Interviewer: The target is an arylsulfatase from Roseobacteraceae: MVKITCLHTAQVHVDRFDGLFAAQGWDGALDHIVRPDLLARAQADGIEAVAEDLHTLLEGAEGVDAVLCTCSTLGPLVDRFDRPTVLRIDRPAMTAAAAYPDVLIAVCLESTRSASLALFEDCAKGTAAQAQVVICPAAWPHFEAGDMNAFYRQIAQSVGQAVIAAPQTACIVLAQASMQGAAMLLSDMGVPVLATPVLAVRQAIRIARQAPA

The starting nanobody, numbered sequentially along its chain, is: QVQLVETGGGLVQPGGSLRLSCTASGFDFSGSILNWVRQAPGKGLEWLSLIITGIGVTSYADSVKGRFTISRDNAKNTLYLQMNSLQPDDTAVYFCARRTSLRGFDDFEYYNHWGQGTQVTVSS

The predicted pose of the binder on its target:
Amino acid sequence: MVKITCLHTAQVHVDRFDGLFAAQGWDGALDHIVRPDLLARAQADGIEAVAEDLHTLLEGAEGVDAVLCTCSTLGPLVDRFDRPTVLRIDRPAMTAAAAYPDVLIAVCLESTRSASLALFEDCAKGTAAQAQVVICPAAWPHFEAGDMNAFYRQIAQSVGQAVIAAPQTACIVLAQASMQGAAMLLSDMGVPVLATPVLAVRQAIRIARQAPA
Amino acid sequence: QVQLVETGGGLVQPGGSLRLSCTASGFDFSGSILNWVRQAPGKGLEWLSLIITGIGVTSYADSVKGRFTISRDNAKNTLYLQMNSLQPDDTAVYFCARRTSLRGFDDFEYYNHWGQGTQVTVSS
């Protein structure tokens, strides 16, 4: 049976990604690893503090057909692991965003800012595409408290104000998986709003199905 | 068919207040970017304010910031402009107007639907 493993840093993503894979017609095996300690340590001490532990986790998962790391903060370490079957969640969305000349990248965590911008610049290499990052600082405590409606509303408020201030914006990226639900609130902005999970799930399925027999 | 109909204009003394309404039909009101724009006698159009109706985010021109408040009622498909501390140079025809994107919000070529306007006169 073809198998995908999701690596999360928040428990809320287990049910979310079960639903997303089912909605994409995934009929293989799907497992979840949840390590909120890795995000907490990365926020407190930087991503290098968790690099060895993440590497060990990813090595232990190489026997599956694809691994999807759903934590954007850990993305640079996923890139450093550098395996074609191991996908950082934000790469498909940043690749799609690089087709637009002016991109607004929204994050809720300062720890994600530099990694998200660096990934965009990598995906936009050779293009005229440019990005700016908006941080939604009041939103993250709502996510930690489990108040998802307040979380999404604060993201939409922050992003809406940023787009008004930057009216040339041609595309919005919600760079953290947790932010996906805010996309519905931003659907009336007149520009594409790219969330990371659906595009990443589609890519993980493509990777898993292309693995050698 | 798209319709925007402004009401609430009239004559007011300097320092006074008025509340304008704009009733909308024929489009998804709660998924819209709605605006107030005015035209003073012999002048061009001046953008005043916008609201992103779905999320309630607003913006104002410097000339009216602090005196004017844009709001909406999504259940009634109605846009409002509360105007306080009115002065004679606020005398104009006031329009509500719809646009499909935030790009160039002061570029009136991007406005796809306009009301007929309502006259506001501020005079002693």
């Amino acid at each position: 049976m073809v198998k995908i493993t999701c690596l999360h840093t928040a428990q809320v993503h287990v049910d979310r990604f079960d639903g997303l894979f089912a909605a994409q017609g995934w009929d293989g095996a799907l497992d979840h690893i949840v390590r909120p300690d890795l995000l907490a340590r990365a926020q407190a001490d930087g991503i290098e503090a968790v690099a060895e532990d993440l590497h060990t986790l990813l090595e232990g998962a190489e026997g599956v057909d694809a691994v999807l790391c759903t934590c954007s903060t850990l993305g640079p370490l996923v890139d450093r692991f550098d395996r074609p079957t191991v996908l950082r969640i934000d790469r498909p969305a940043m690749t799609a965003a690089a087709a637009y000349p002016d991109v607004l990248i929204a994050v809720c965590l300062e720890s994600t800012r530099s990694a998200s911008l660096a990934l965009f610049e990598d995906c936009a290499k050779g293009t005229a595409a440019q990005a700016q990052v908006v941080i939604c600082p009041a939103a993250w405590p709502h996510f930690e408290a489990g108040d998802m409606n307040a979380f999404y509303r604060q993201i939409a408020q922050s992003v809406g104000q940023a787009v008004i201030a930057a009216p040339q914006t041609a595309c919005i990226v919600l760079a953290q998986a947790s932010m996906q639900g805010a996309a519905m609130l931003l659907s009336d902005m007149g520009v594409p709003v790219l969330a990371t999970p659906v595009l990443a799930v589609r890519q993980a399925i493509r990777i898993a199905r292309q693995a050698p027999a | 068919q798209v319709q925007l109909v402004e009401t609430g204009g009239g004559l007011v003394q300097p320092g006074g207040s008025l509340r304008l309404s704009c009733t909308a039909s024929g489009f998804d009101f709660s998924g819209s970017i709605l605006n107030w724009v005015r035209q003073a006698p012999g002048k061009g159009l001046e953008w005043l304010s916008l609201i992103i109706t779905g999320i309630g985010v607003t913006s104002y021109a410097d000339s009216v910031k602090g005196r004017f408040t844009i709001s909406r009622d999504n259940a009634k498909n109605t846009l409002y402009l509360q105007m306080n501390s009115l002065q004679p140079d606020d005398t104009a025809v006031y329009f509500c107007a719809r646009r499909t994107s935030l790009r160039g919000f002061d570029d009136f070529e991007y406005y796809n639907h306009w009301g007929q306007g309502t006259q506001v006169t501020v005079s002693s």

Designer: Every structure and outcome here comes from computer prediction, with nothing measured in a lab.

Interviewer: The first round changes V to I at position 57, in the binder's CDR2, where valine rests against target Q157 and Q161. What happens?

Designer: The variant is predicted to bind worse, so valine stays. No reliable binding pose emerges. Isoleucine adds just one carbon, which suggests there is little spare room against this target helix.

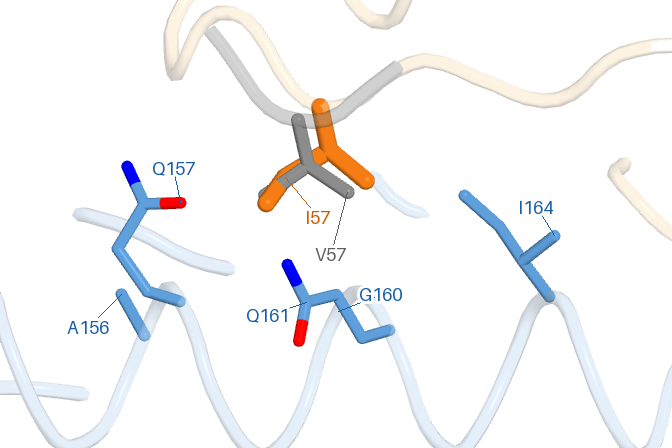
V to I at binder position 57 near target Q157 and Q161, with the old side chain gray, the new one orange and target residues blue. The close-ups each come from a single predicted structure, whose polar contacts are dashed; only those that persist from model to model count as bonds in the text.

Interviewer: Next come I to L at position 52 in CDR2 and F to Y at position 105 in CDR3. I52 contacts target I164 and M189, while F105 only grazes I164.

Designer: The pair is predicted to be beneficial, and both enter the working design. L52 keeps the M189 contact, Y105 has no consistent partner, and binder L102 now reaches M189 too. Hydrophobic packing around that methionine may improve, though neither substitution can be credited alone.

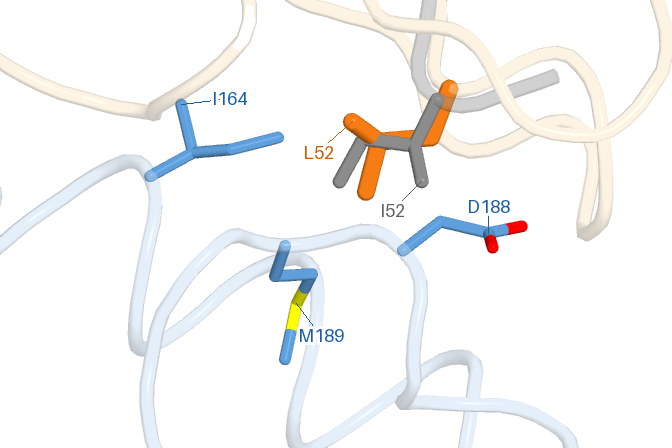
I to L at binder position 52, with target I164, D188 and M189.

Interviewer: What about L to M at position 34 with G to N at position 104? L34, in CDR1, makes no lasting target contact, and G104 brushes target P167.

Designer: Together they are expected to hurt badly, and both are dropped. The binder cannot be placed with confidence. CDR3 may need glycine's flexibility, or methionine may disturb the nanobody's core.

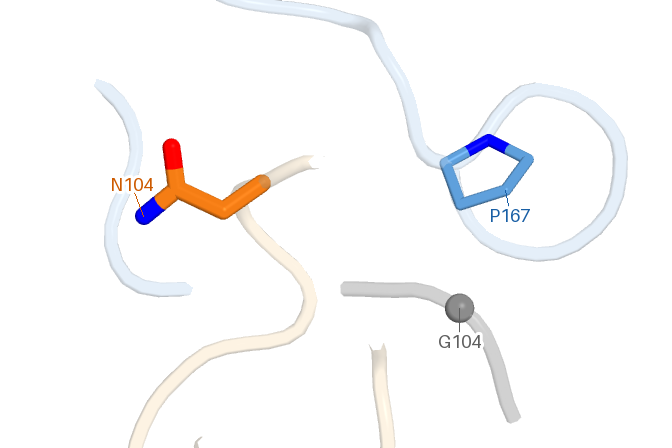
G to N at binder position 104, overlaid on the earlier pose beside target P167.

Interviewer: And G to Y at position 31? This CDR1 glycine is just within reach of target D188.

Designer: That is predicted to be deleterious, so glycine remains. Tyrosine does lie against D188, but a bulky ring may be a poor partner for a carboxylate that prefers water.

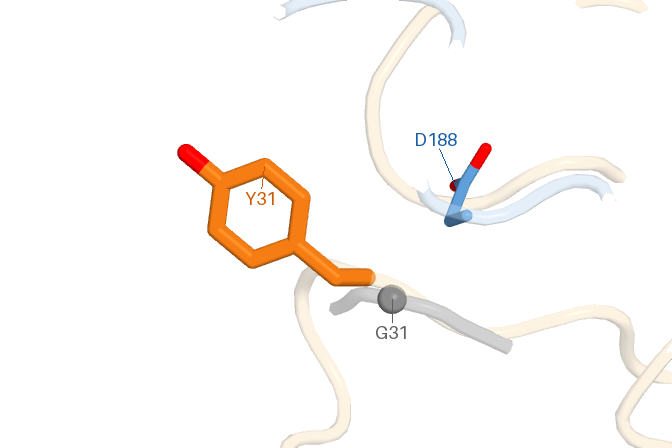
G to Y at binder position 31, beside target D188.

Interviewer: Then S to F at position 101, where the CDR3 serine lightly touches target M189 and G190?

Designer: It is predicted to bind far worse and is discarded. There is no dependable pose, possibly because the ring cannot fit so close to this target loop.

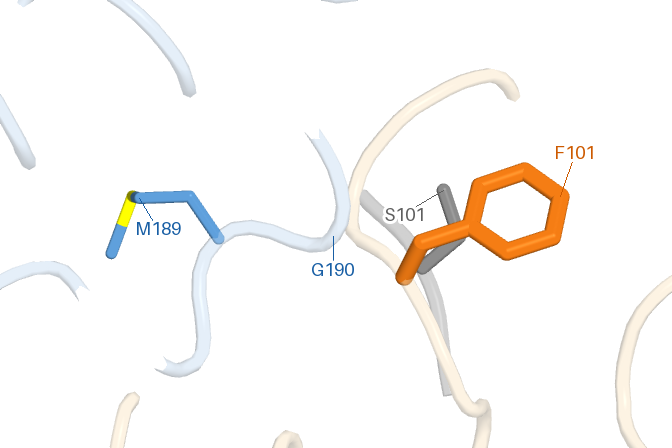
S to F at binder position 101, with target M189 and G190.

Interviewer: This round pairs S to N at position 30 with V to Y at position 57. S30 skims target D188, and V57 sits on target Q157 and Q161.

Designer: The pair is predicted to be strongly deleterious, and neither is kept. The complex becomes uncertain. Crowding at 57 would agree with the isoleucine result, although N30 could contribute.

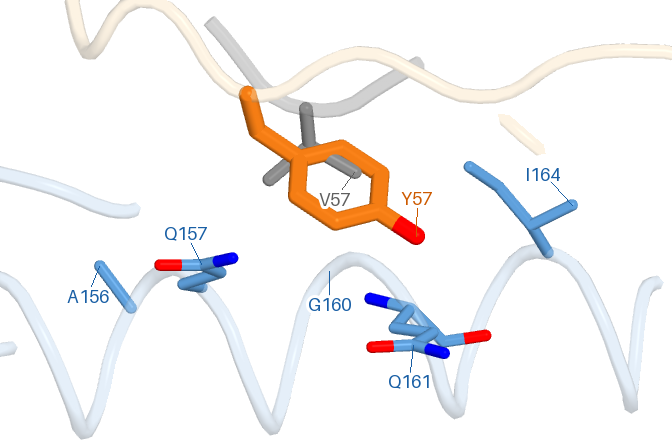
V to Y at binder position 57, with target Q157, G160 and Q161.

Interviewer: How about L to V at position 52 and L to N at position 102? L52 meets target M189, and L102 lies against target V163, I164 and M189.

Designer: This variant is predicted to bind much worse, so both leucines stay. No convincing pose remains. Shortening one side chain and making the other polar probably leaves the target's hydrophobic patch poorly covered, but their effects cannot be separated.

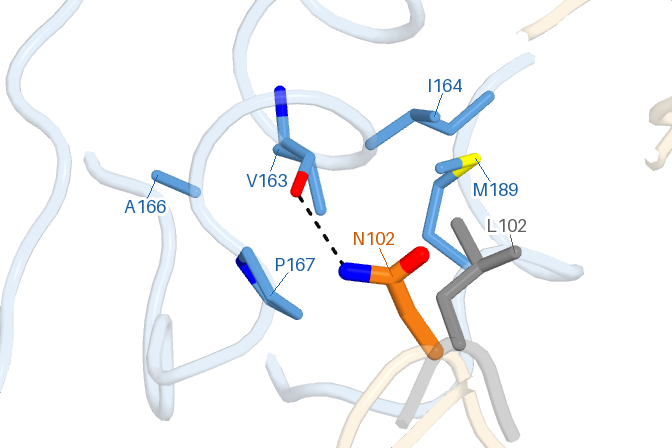
L to N at binder position 102, with target V163, I164 and M189.

Interviewer: Next is R to L at position 103, where arginine makes glancing contact with target P167.

Designer: The substitution is expected to help and joins the working design. Leucine settles against target Q168, perhaps because a compact nonpolar side chain suits the carbon portion of that glutamine.

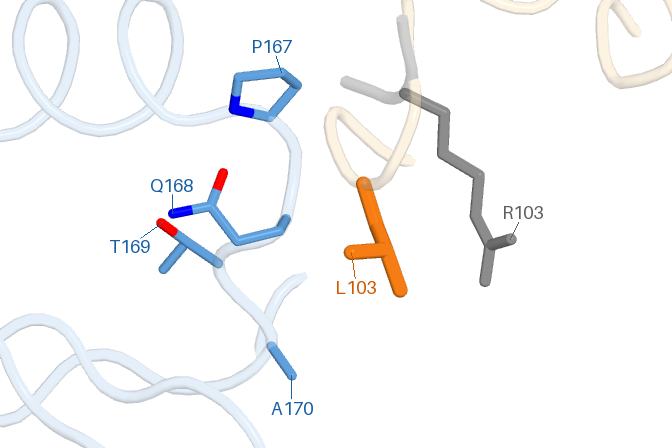
R to L at binder position 103, with target P167 through A170.

Interviewer: What of G to S at position 31 with Y to P at position 105? G31 grazes target D188. In the current working design, Y105 contacts target I164 and P167 and hydrogen bonds to the I164 backbone.

Designer: They are expected to hurt greatly and are set aside. The pose is unreliable. Proline cannot supply tyrosine's hydrogen bond and may reshape CDR3, making it the likelier cause, though it is not tested alone.

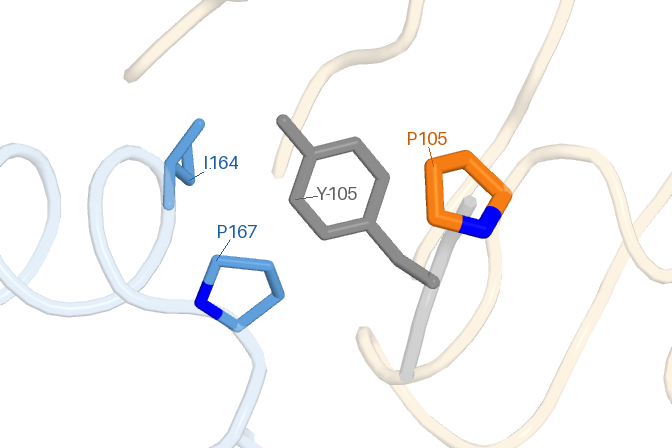
Y to P at binder position 105, with target I164 and P167.

Interviewer: Now S to R at position 59 and S to Y at position 101. S59 hardly reaches target I164, while S101 now sits against target G190 and hydrogen bonds to its backbone.

Designer: The result is predicted to bind far worse, so both serines are retained. No trustworthy pose appears. Tyrosine may crowd the loop, as suspected for phenylalanine, and a charged arginine may be unwelcome beside I164.

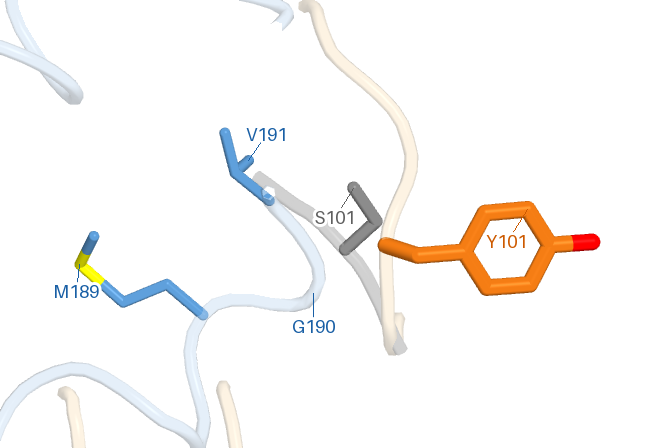
S to Y at binder position 101, overlaid on the earlier pose near target M189, G190 and V191.

Interviewer: And S to Q at position 101 with Y to P at position 105? The old residues hydrogen bond to the target backbone at G190 and I164, respectively.

Designer: That combination is predicted to be highly deleterious and is not adopted. The binder has no well-defined placement. Both variants containing P105 fare poorly, so this says little about glutamine itself.

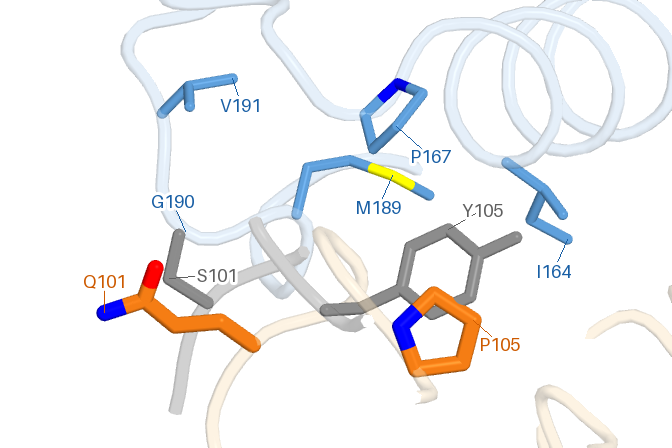
S to Q at binder position 101 and Y to P at position 105, with target I164, P167 and G190.

Interviewer: What does G to R at position 54 do? This CDR2 glycine has no regular contact with the target.

Designer: It is predicted to be beneficial and is carried forward. Arginine lies against target L185 and D188 and forms a salt bridge with D188. The gain plausibly comes from a carbon chain that suits leucine and a positive tip that complements aspartate.

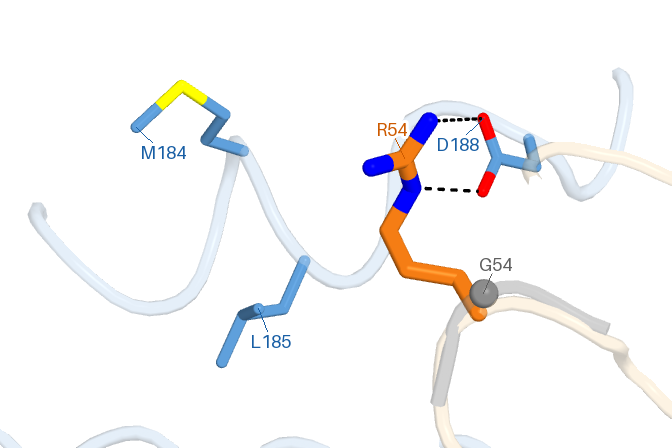
G to R at binder position 54, with target M184, L185 and D188.

Interviewer: Then G to T at position 31, where glycine still brushes target D188?

Designer: This is predicted to be neutral, and the working design keeps glycine. Threonine makes fuller contact with D188, apparently without the cost of tyrosine's bulk but with no net benefit.

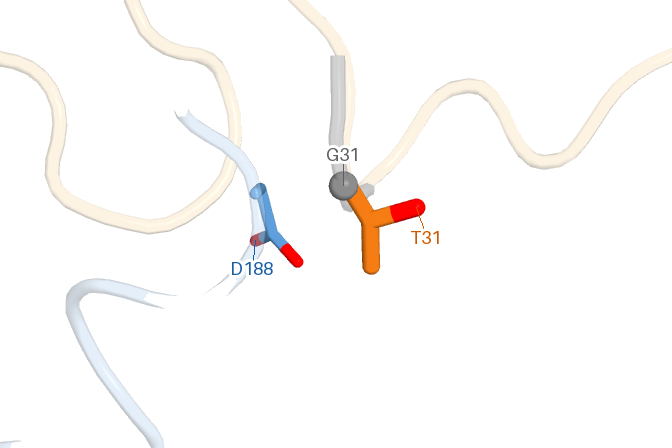
G to T at binder position 31, beside target D188.

Interviewer: What about T to N at position 58, whose backbone hydrogen bonds to target Q161?

Designer: The variant is predicted to bind about as well, so threonine stays. Asparagine preserves the bond, presumably because it depends on the binder's main chain.

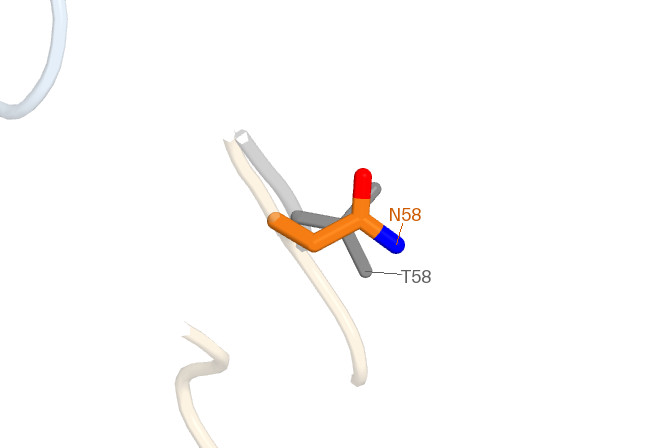
T to N at binder position 58, with no target residue close enough to draw.

Interviewer: Next are S to N at position 101 and L to R at position 103. S101 touches and hydrogen bonds to target G190, and L103 rests on target Q168.

Designer: The pair is predicted to bind better, and both are kept. N101 only grazes target M189, the restored R103 skims target P167 through A170, and binder L102 loses a backbone hydrogen bond to M189. These contacts do not explain the gain, and neither substitution is isolated.

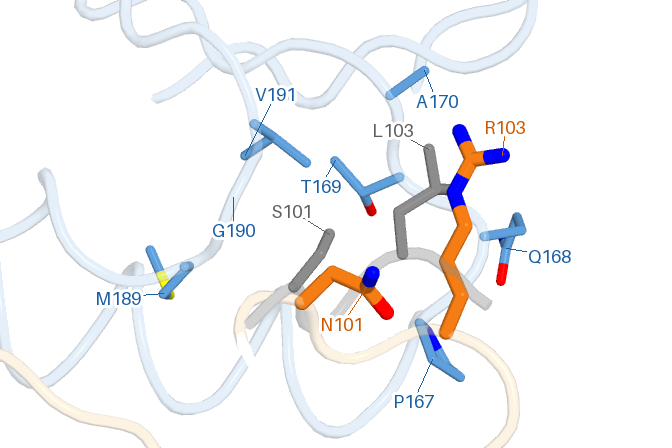
S to N at binder position 101 and L to R at position 103, with target P167 through A170, M189 and G190.

Interviewer: Which design is best overall?

Designer: That one, which is predicted to bind far better than the start, with a confidently modelled interface. It carries I to L at position 52, G to R at position 54, S to N at position 101 and F to Y at position 105.

Its sequence is: QVQLVETGGGLVQPGGSLRLSCTASGFDFSGSILNWVRQAPGKGLEWLSLILTRIGVTSYADSVKGRFTISRDNAKNTLYLQMNSLQPDDTAVYFCARRTNLRGYDDFEYYNHWGQGTQVTVSS

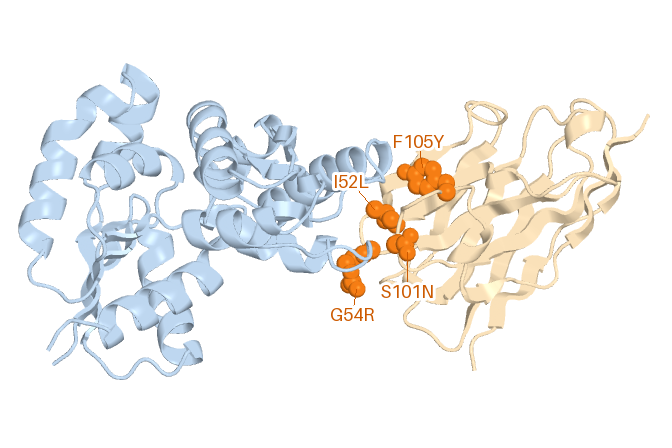
The whole final complex, with the target pale blue, the binder pale orange and side chains that differ from the start as orange spheres.

Interviewer: So what does this target want from a binder?

Designer: The predictions favor hydrophobic cover over target I164 and M189, supplied by binder I33, L50, L52 and L102. Binder I55 contacts target A156 and L185 and hydrogen bonds through its backbone to Q157, while the binder's compact V57 fits against target Q157, Q161 and I164. Around that core, they favor arginine at 54 to pair with target D188, and tyrosine at 105 to hydrogen bond to the target's I164 backbone.

They disfavor enlarging binder V57 or putting aromatic rings at 31 or 101, where smaller residues are tolerated. Proline at 105, and valine at 52 with a polar residue at 102, also look best avoided, though that evidence comes only from paired substitutions.